# Shaping a minibinder for dienelactone hydrolase

The target is a dienelactone hydrolase from Actinomycetes, possibly one domain of a larger protein. Its site is built mostly from helices, with a few loops, and mixes hydrophobic and acidic residues.

Target sequence: MAEVLLFHHAQGLTSGVQEFAETLRGAGHTVHVPDLFDGHVFDDLEAGLAYAGEVGFGTVMGRGQQTVDTLPAALVYAGFSLGVLPAQMLAQTRPGARGALFYHSCVPTAEFDSPWPAGVPVQIHGMDADPFFAGEGDIDAARALVKETELAELFVYPGEQHLFADSSLSSYDPAAAQLLTERTLTFLAALR

Starting minibinder, 64 residues: MRPRRFVDEFKRLLAEYDDDSDEARRLLRDEFLIAMVRESGDSSDANIALFRWLFRQLYAEFRR

The predicted pose of the binder on its target:
Amino acid sequence: MAEVLLFHHAQGLTSGVQEFAETLRGAGHTVHVPDLFDGHVFDDLEAGLAYAGEVGFGTVMGRGQQTVDTLPAALVYAGFSLGVLPAQMLAQTRPGARGALFYHSCVPTAEFDSPWPAGVPVQIHGMDADPFFAGEGDIDAARALVKETELAELFVYPGEQHLFADSSLSSYDPAAAQLLTERTLTFLAALR
Amino acid sequence: MRPRRFVDEFKRLLAEYDDDSDEARRLLRDEFLIAMVRESGDSSDANIALFRWLFRQLYAEFRR
Repeated sequence: MAEVLLFHHAQGLTSGVQEFAETLRGAGHTVHVPDLFDGHVFDDLEAGLAYAGEVGFGTVMGRGQQTVDTLPAALVYAGFSLGVLPAQMLAQTRPGARGALFYHSCVPTAEFDSPWPAGVPVQIHGMDADPFFAGEGDIDAARALVKETELAELFVYPGEQHLFADSSLSSYDPAAAQLLTERTLTFLAALR
Repeated sequence: MRPRRFVDEFKRLLAEYDDDSDEARRLLRDEFLIAMVRESGDSSDANIALFRWLFRQLYAEFRR
């Protein structure tokens, strides 16, 4: 049984993200899924990024960070793409993290001016030909994290889709999403 | 209102660089980061990390 704080991607809190959260809840976990976009959901990445810029990226990030003010210290931080940024920042800087789950993105630990915390396991998942994850260097950050701690696992899937785990998007890959979900549930079940 | 222009700002900067060499990409990134820090008024490490990540996403989206 884990308590998970899950941050959505730049298209908003989609029904696919909500369904993923319900899958984890069905396995007995507590899952918090804050809506960083005030109920707005977008059909594509550009529209979602434009909305986030309209609100202010600092405001969106602050909404994510403020969520923890009412939550215990012992959390698993999870994120889809854009959502990895607050998840990774909190996992690295807020004491008590039990684990982290980064889907479709990862940034160098130096971006948050803190090493990866000792004893905190993490999984990073992404496709090998995803132009965002693989093409722009997030996979290199994930590989560096695997070298930094033996508690990091990088799962690379064949394909080119960004957000392949979101069942509401055209990028959805059911087979890859199922495997990602199984690995997530195994990870959560193994946490101490 | 004003943040809705950041995609337009990126596209404007991208149009100033008519090749995709590593040097041109680095210069574009640096100009984008300066513009975003100036626009936001926030030069914290977390915010700069966000803008570096954002640059990579926009570059991947629009350079294709």

Each round modifies the parent, the best design so far. All structures and outcomes here are computational predictions for the interface, not measurements.

## 1. What does R52I do?

The binder's Arg52, in helix 3, forms a salt bridge with the target's Glu111.

Result: The predicted effect is negative, and the parent stays. The variant has no reliable placement on the target. Isoleucine cannot pair with a carboxylate, which may be the cause.

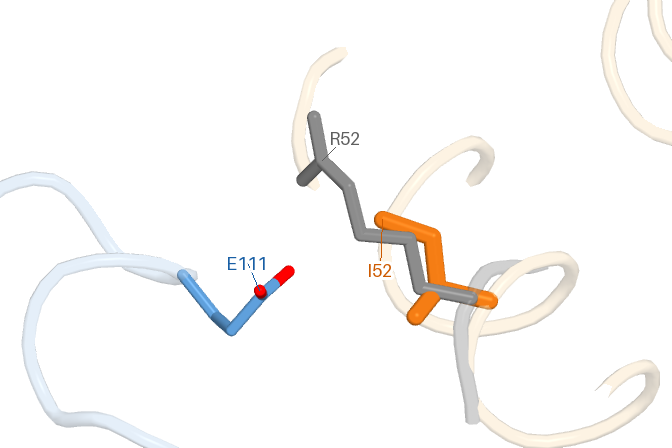
R52I near the target's Glu111, with the old side chain gray, the new one orange and target residues blue. These views use one predicted model apiece and draw its polar contacts as dashes; the text follows the consensus of the predictions, so the two can differ.

## 2. How does R63A fare?

Late in helix 3, the binder's Arg63 makes a salt bridge with the target's Glu136.

Result: Predicted binding is essentially unchanged, so the parent remains. Ala63 makes no consistent contact, while the binder's Ala49 picks up the target's Phe112. This bridge appears dispensable.

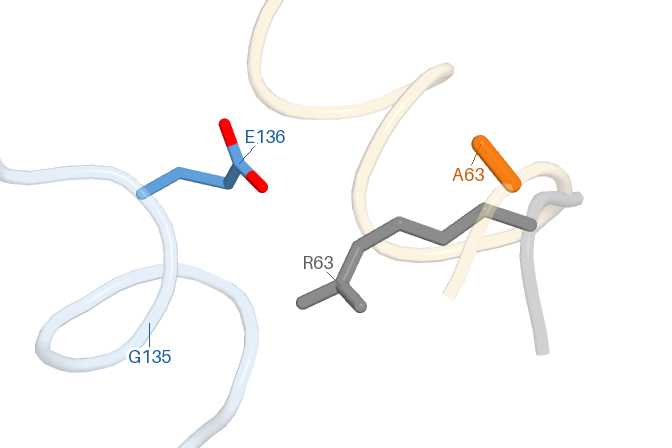
R63A beside the target's Gly135 and Glu136.

## 3. What about R63K?

This substitution keeps the positive charge with which the binder's Arg63 pairs with the target's Glu136.

Result: The modelled interaction holds about level, and Arg63 is retained. Lysine finds no lasting partner, again suggesting that the bridge adds little.

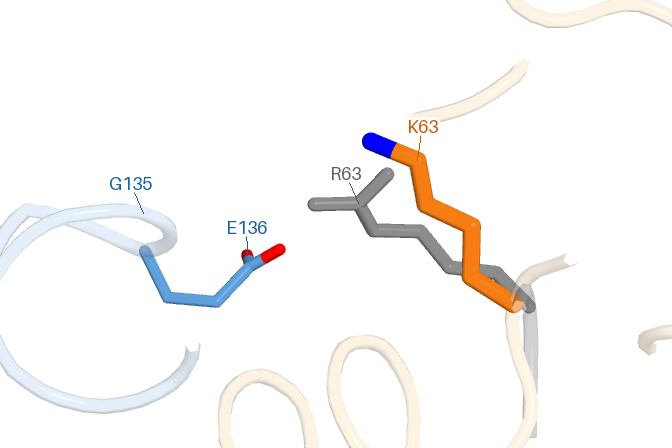
R63K with the target's Gly135 and Glu136.

## 4. What happens with L50Y?

The binder's Leu50, in helix 3, rests against the target's Phe57 and Leu85.

Result: The variant is a better predicted binder and becomes the parent. Tyr50 keeps those contacts, reaches the target's Ala52, Gly56 and Leu82, and hydrogen-bonds to that alanine's backbone. The ring probably fills the hydrophobic patch more fully while gaining a polar anchor. Nearby packing shifts too: the binder's Ala46 meets the target's Phe57 as the binder's Phe6 and Leu54 leave it.

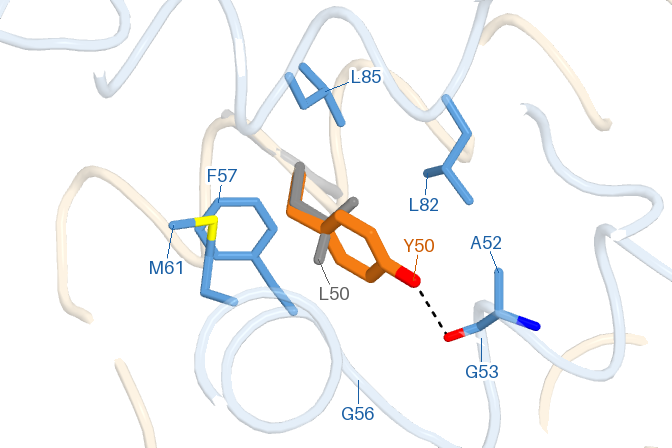
L50Y among the target's Ala52, Gly56, Phe57, Leu82 and Leu85.

## 5. What is the effect of R4Y?

In this parent, the binder's Arg4, in the loop before helix 1, forms a salt bridge with the target's Glu46.

Result: The substitution is predicted to diminish binding and is dropped. Losing the charge pair may matter in this background, but the binding geometry is too uncertain to tell.

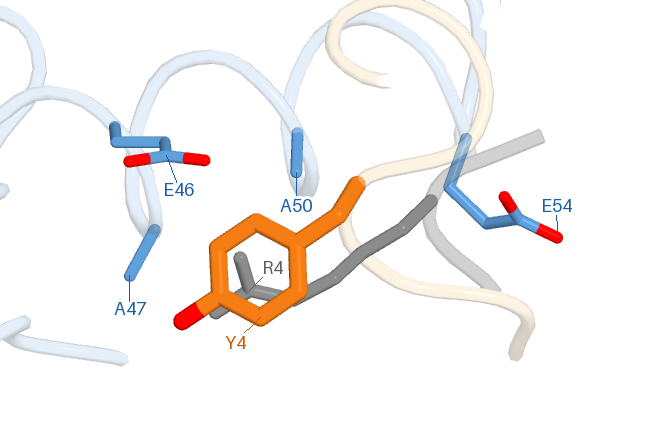
R4Y near the target's Glu46, Ala50 and Glu54.

## 6. How do F6Y and R52Y work together?

The binder's Phe6, in helix 1, lies against the target's Gly53 and makes a backbone hydrogen bond to its Glu54. The binder's Arg52 still pairs with the target's Glu111.

Result: This design is expected to be a much weaker binder, and neither substitution is kept. Its position on the target is unresolved. Losing Arg52's charge would fit round 1, but the two changes cannot be separated.

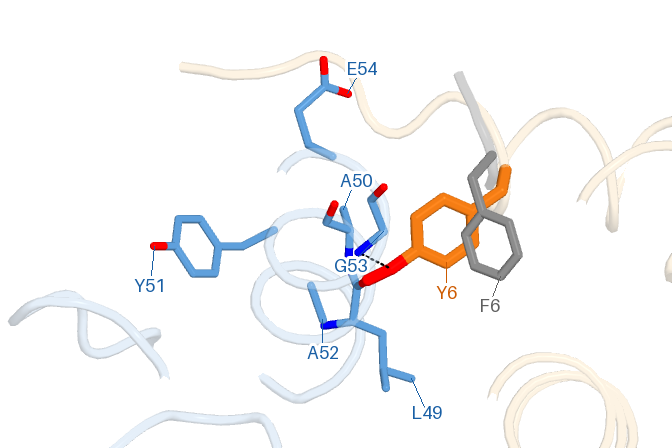
F6Y beside the target's Gly53 and Glu54.

## 7. What does R63I change?

In the current parent, the binder's Arg63 has no persistent contact with the target.

Result: The modelled interaction gets weaker, with no dependable pose, so Arg63 stays. Contacts do not explain this. Alanine and lysine were tolerated in the earlier parent, so perhaps beta-branched isoleucine suits the helix less well.

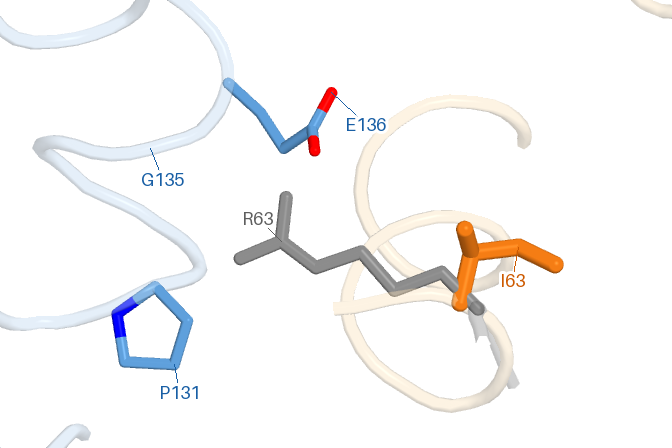
R63I near the target's Pro131, Gly135 and Glu136.

## 8. What comes of Q57N?

The binder's Gln57, in helix 3, touches the target's Leu49 and Phe132. Asparagine offers the same amide on a shorter side chain.

Result: The predicted effect is positive, and Asn57 is carried forward. It keeps the same partners, while the binder's Leu54 gains the target's Ala52. The shorter side chain may let the helix settle more snugly.

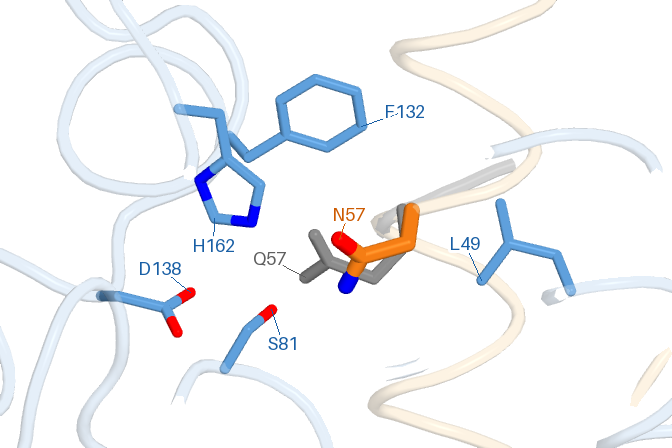
Q57N with the target's Leu49 and Phe132.

## 9. What follows from Y50L?

This restores the binder's original leucine. Tyr50 currently hydrogen-bonds to the backbone of the target's Ala52 and packs against that residue, Gly56, Phe57, Leu82 and Leu85.

Result: The reversion is a far poorer predicted binder, so tyrosine stays. Leucine retains only the target's Phe57 and Leu85, and the binder's Trp53 loses the target's Leu49. As in round 4, tyrosine's reach and hydrogen bond seem valuable.

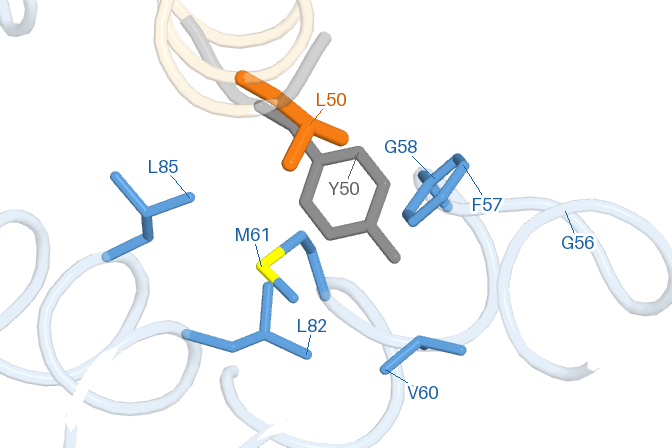
Y50L among the target's Gly56, Phe57, Leu82 and Leu85.

## 10. How does A49K play out?

The binder's Ala49, in helix 3, sits against the target's Glu111.

Result: The modelled interaction gets much weaker, and the parent stands. No convincing pose emerges. Although lysine could complement the glutamate, there may be too little room for it.

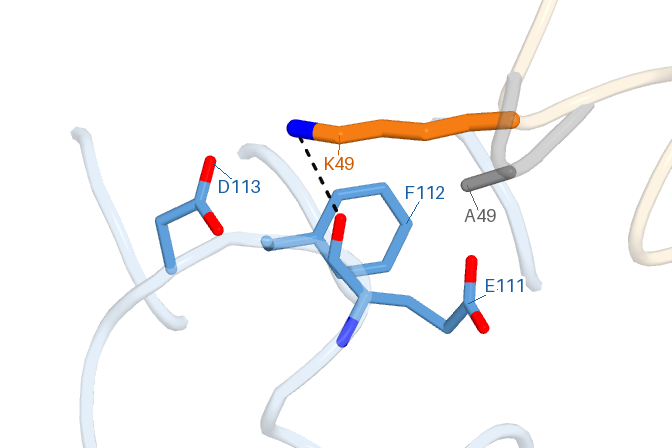
A49K beside the target's Glu111, Phe112 and Asp113.

## 11. What does E61K do?

The binder's Glu61, in helix 3, touches the target's Phe132 and lies near the like-charged target residue Glu46.

Result: Reversing the charge is predicted to diminish binding sharply, so Glu61 remains. The variant cannot be placed with confidence. The contacts offer no explanation, since charge alone would favor lysine.

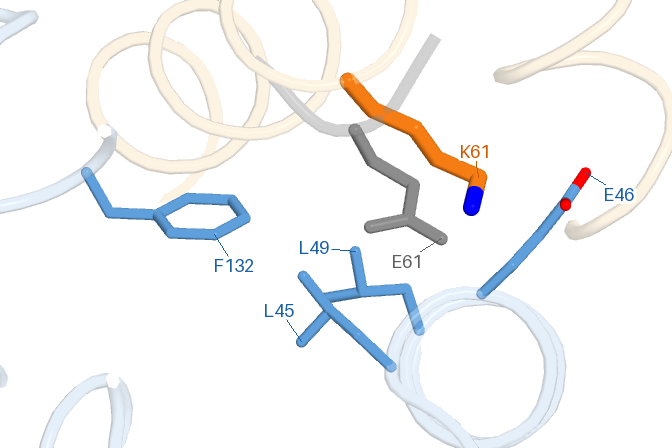
E61K near the target's Glu46 and Phe132.

## 12. How does D45P fare?

Early in helix 3, the binder's Asp45 sits close to another negative charge, the target's Asp113.

Result: The design is expected to be a stronger binder and takes over as parent. Pro45 packs against the target's Asp113, though some contacts elsewhere lapse, including the binder's Tyr50 with the target's Leu82. Relief of repulsion is a plausible reason, and helices often accept proline near their start.

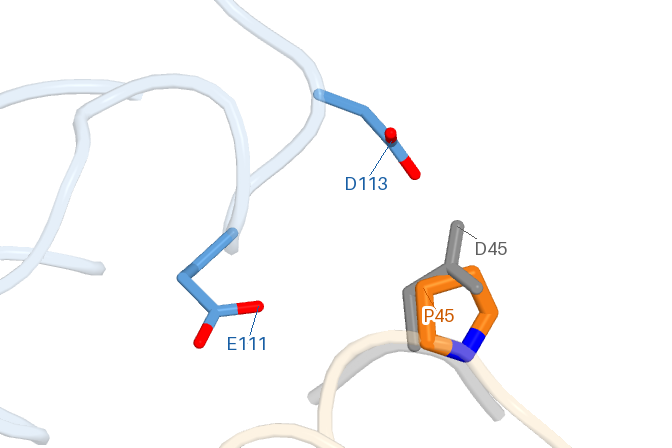
D45P with the target's Glu111 and Asp113.

## 13. What happens with V7P?

The binder's Val7, in helix 1, leans on the target's Ala50.

Result: The predicted effect is strongly negative, and valine is kept. Pro7 touches the target's Glu46 as well as its Ala50, but the binder's Asn47, Tyr50 and Arg52 lose packing against the target's Phe57, Val60 and Glu111, respectively. Proline's constrained backbone may alter helix 1 and shift the whole fit.

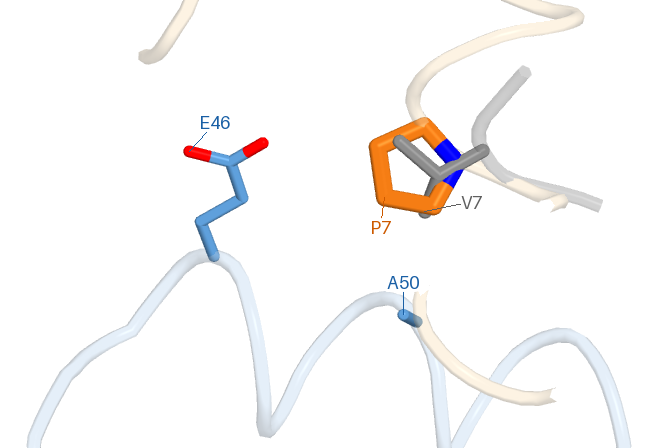
V7P beside the target's Glu46 and Ala50.

## 14. How do R4Y and F6V work together?

The binder's Arg4 pairs with the target's Glu46, while the binder's Phe6 lies against the target's Gly53 and Glu54.

Result: The pair is predicted to boost binding, and both join the parent. Tyr4 packs on the target's Ala50, and Val6 touches the target's Gly53 and makes a backbone hydrogen bond to its Glu54. The binder's Tyr50 and Leu54 regain the target's Leu82 and Leu49, respectively, while Pro45 leaves the target's Asp113.

The smaller valine may make room for tyrosine. However, F6V is never tested alone, and the parent has changed since R4Y's setback in round 5, so neither substitution can take the credit.

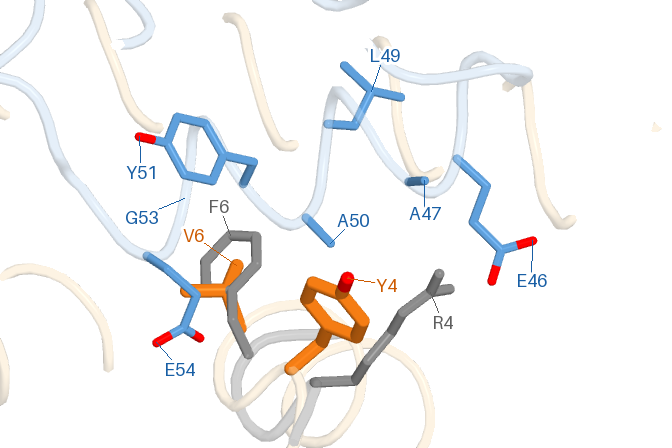
R4Y and F6V near the target's Glu46, Ala50, Gly53 and Glu54.

## 15. What is the effect of R56W?

The binder's Arg56, in helix 3, packs against the target's Glu136 and forms a salt bridge with its Asp138.

Result: Predicted binding stays about the same, and the parent is retained. Trp56 keeps the packing without the bridge, while the binder's Ala60 trades the target's Glu136 for its Pro131. Packing may compensate for the missing charge.

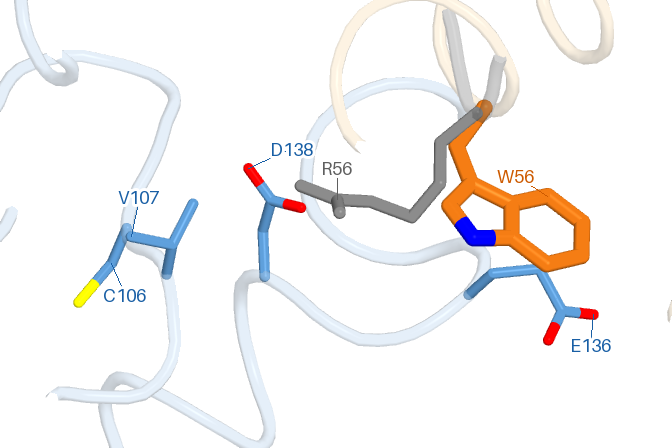
R56W with the target's Glu136 and Asp138.

## What this target wants

The best design comes from round 14 and carries R4Y, F6V, D45P, L50Y and Q57N. It is a far better predicted binder than the start, with a confidently modelled interface.

Final sequence: MRPYRVVDEFKRLLAEYDDDSDEARRLLRDEFLIAMVRESGDSSPANIAYFRWLFRNLYAEFRR

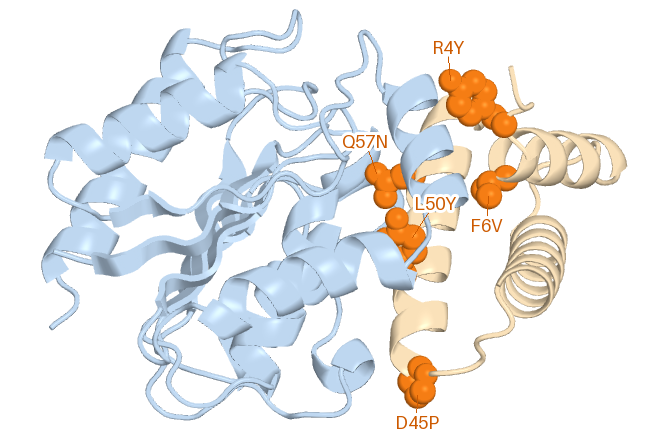
The final complex, with the target pale blue, the binder pale orange and side chains that differ from the start as orange spheres.

The predictions favor an interface carried by helix 3. Binder position 50 has the clearest preference: tyrosine, which covers the target's hydrophobic patch around Phe57, Leu82 and Leu85 and bonds to its backbone. The binder's Trp53, never varied, shares that patch and hydrogen-bonds to the target's Ser105.

Elsewhere on the binder, the models favor a short amide at 57, a small residue at 49, arginine at 52 facing the target's Glu111, and neutral proline over aspartate at 45. Near the N terminus, they favor Tyr4 and Val6 together, with Val7 retained. The salt bridges from binder positions 56 and 63 appear optional.

The predictions argue against binder proline at 7, leucine at 50, isoleucine at 52 or 63, and lysine at 49 or 61. Even on this acidic surface, adding a positive charge beside a target glutamate does not ensure stronger predicted binding.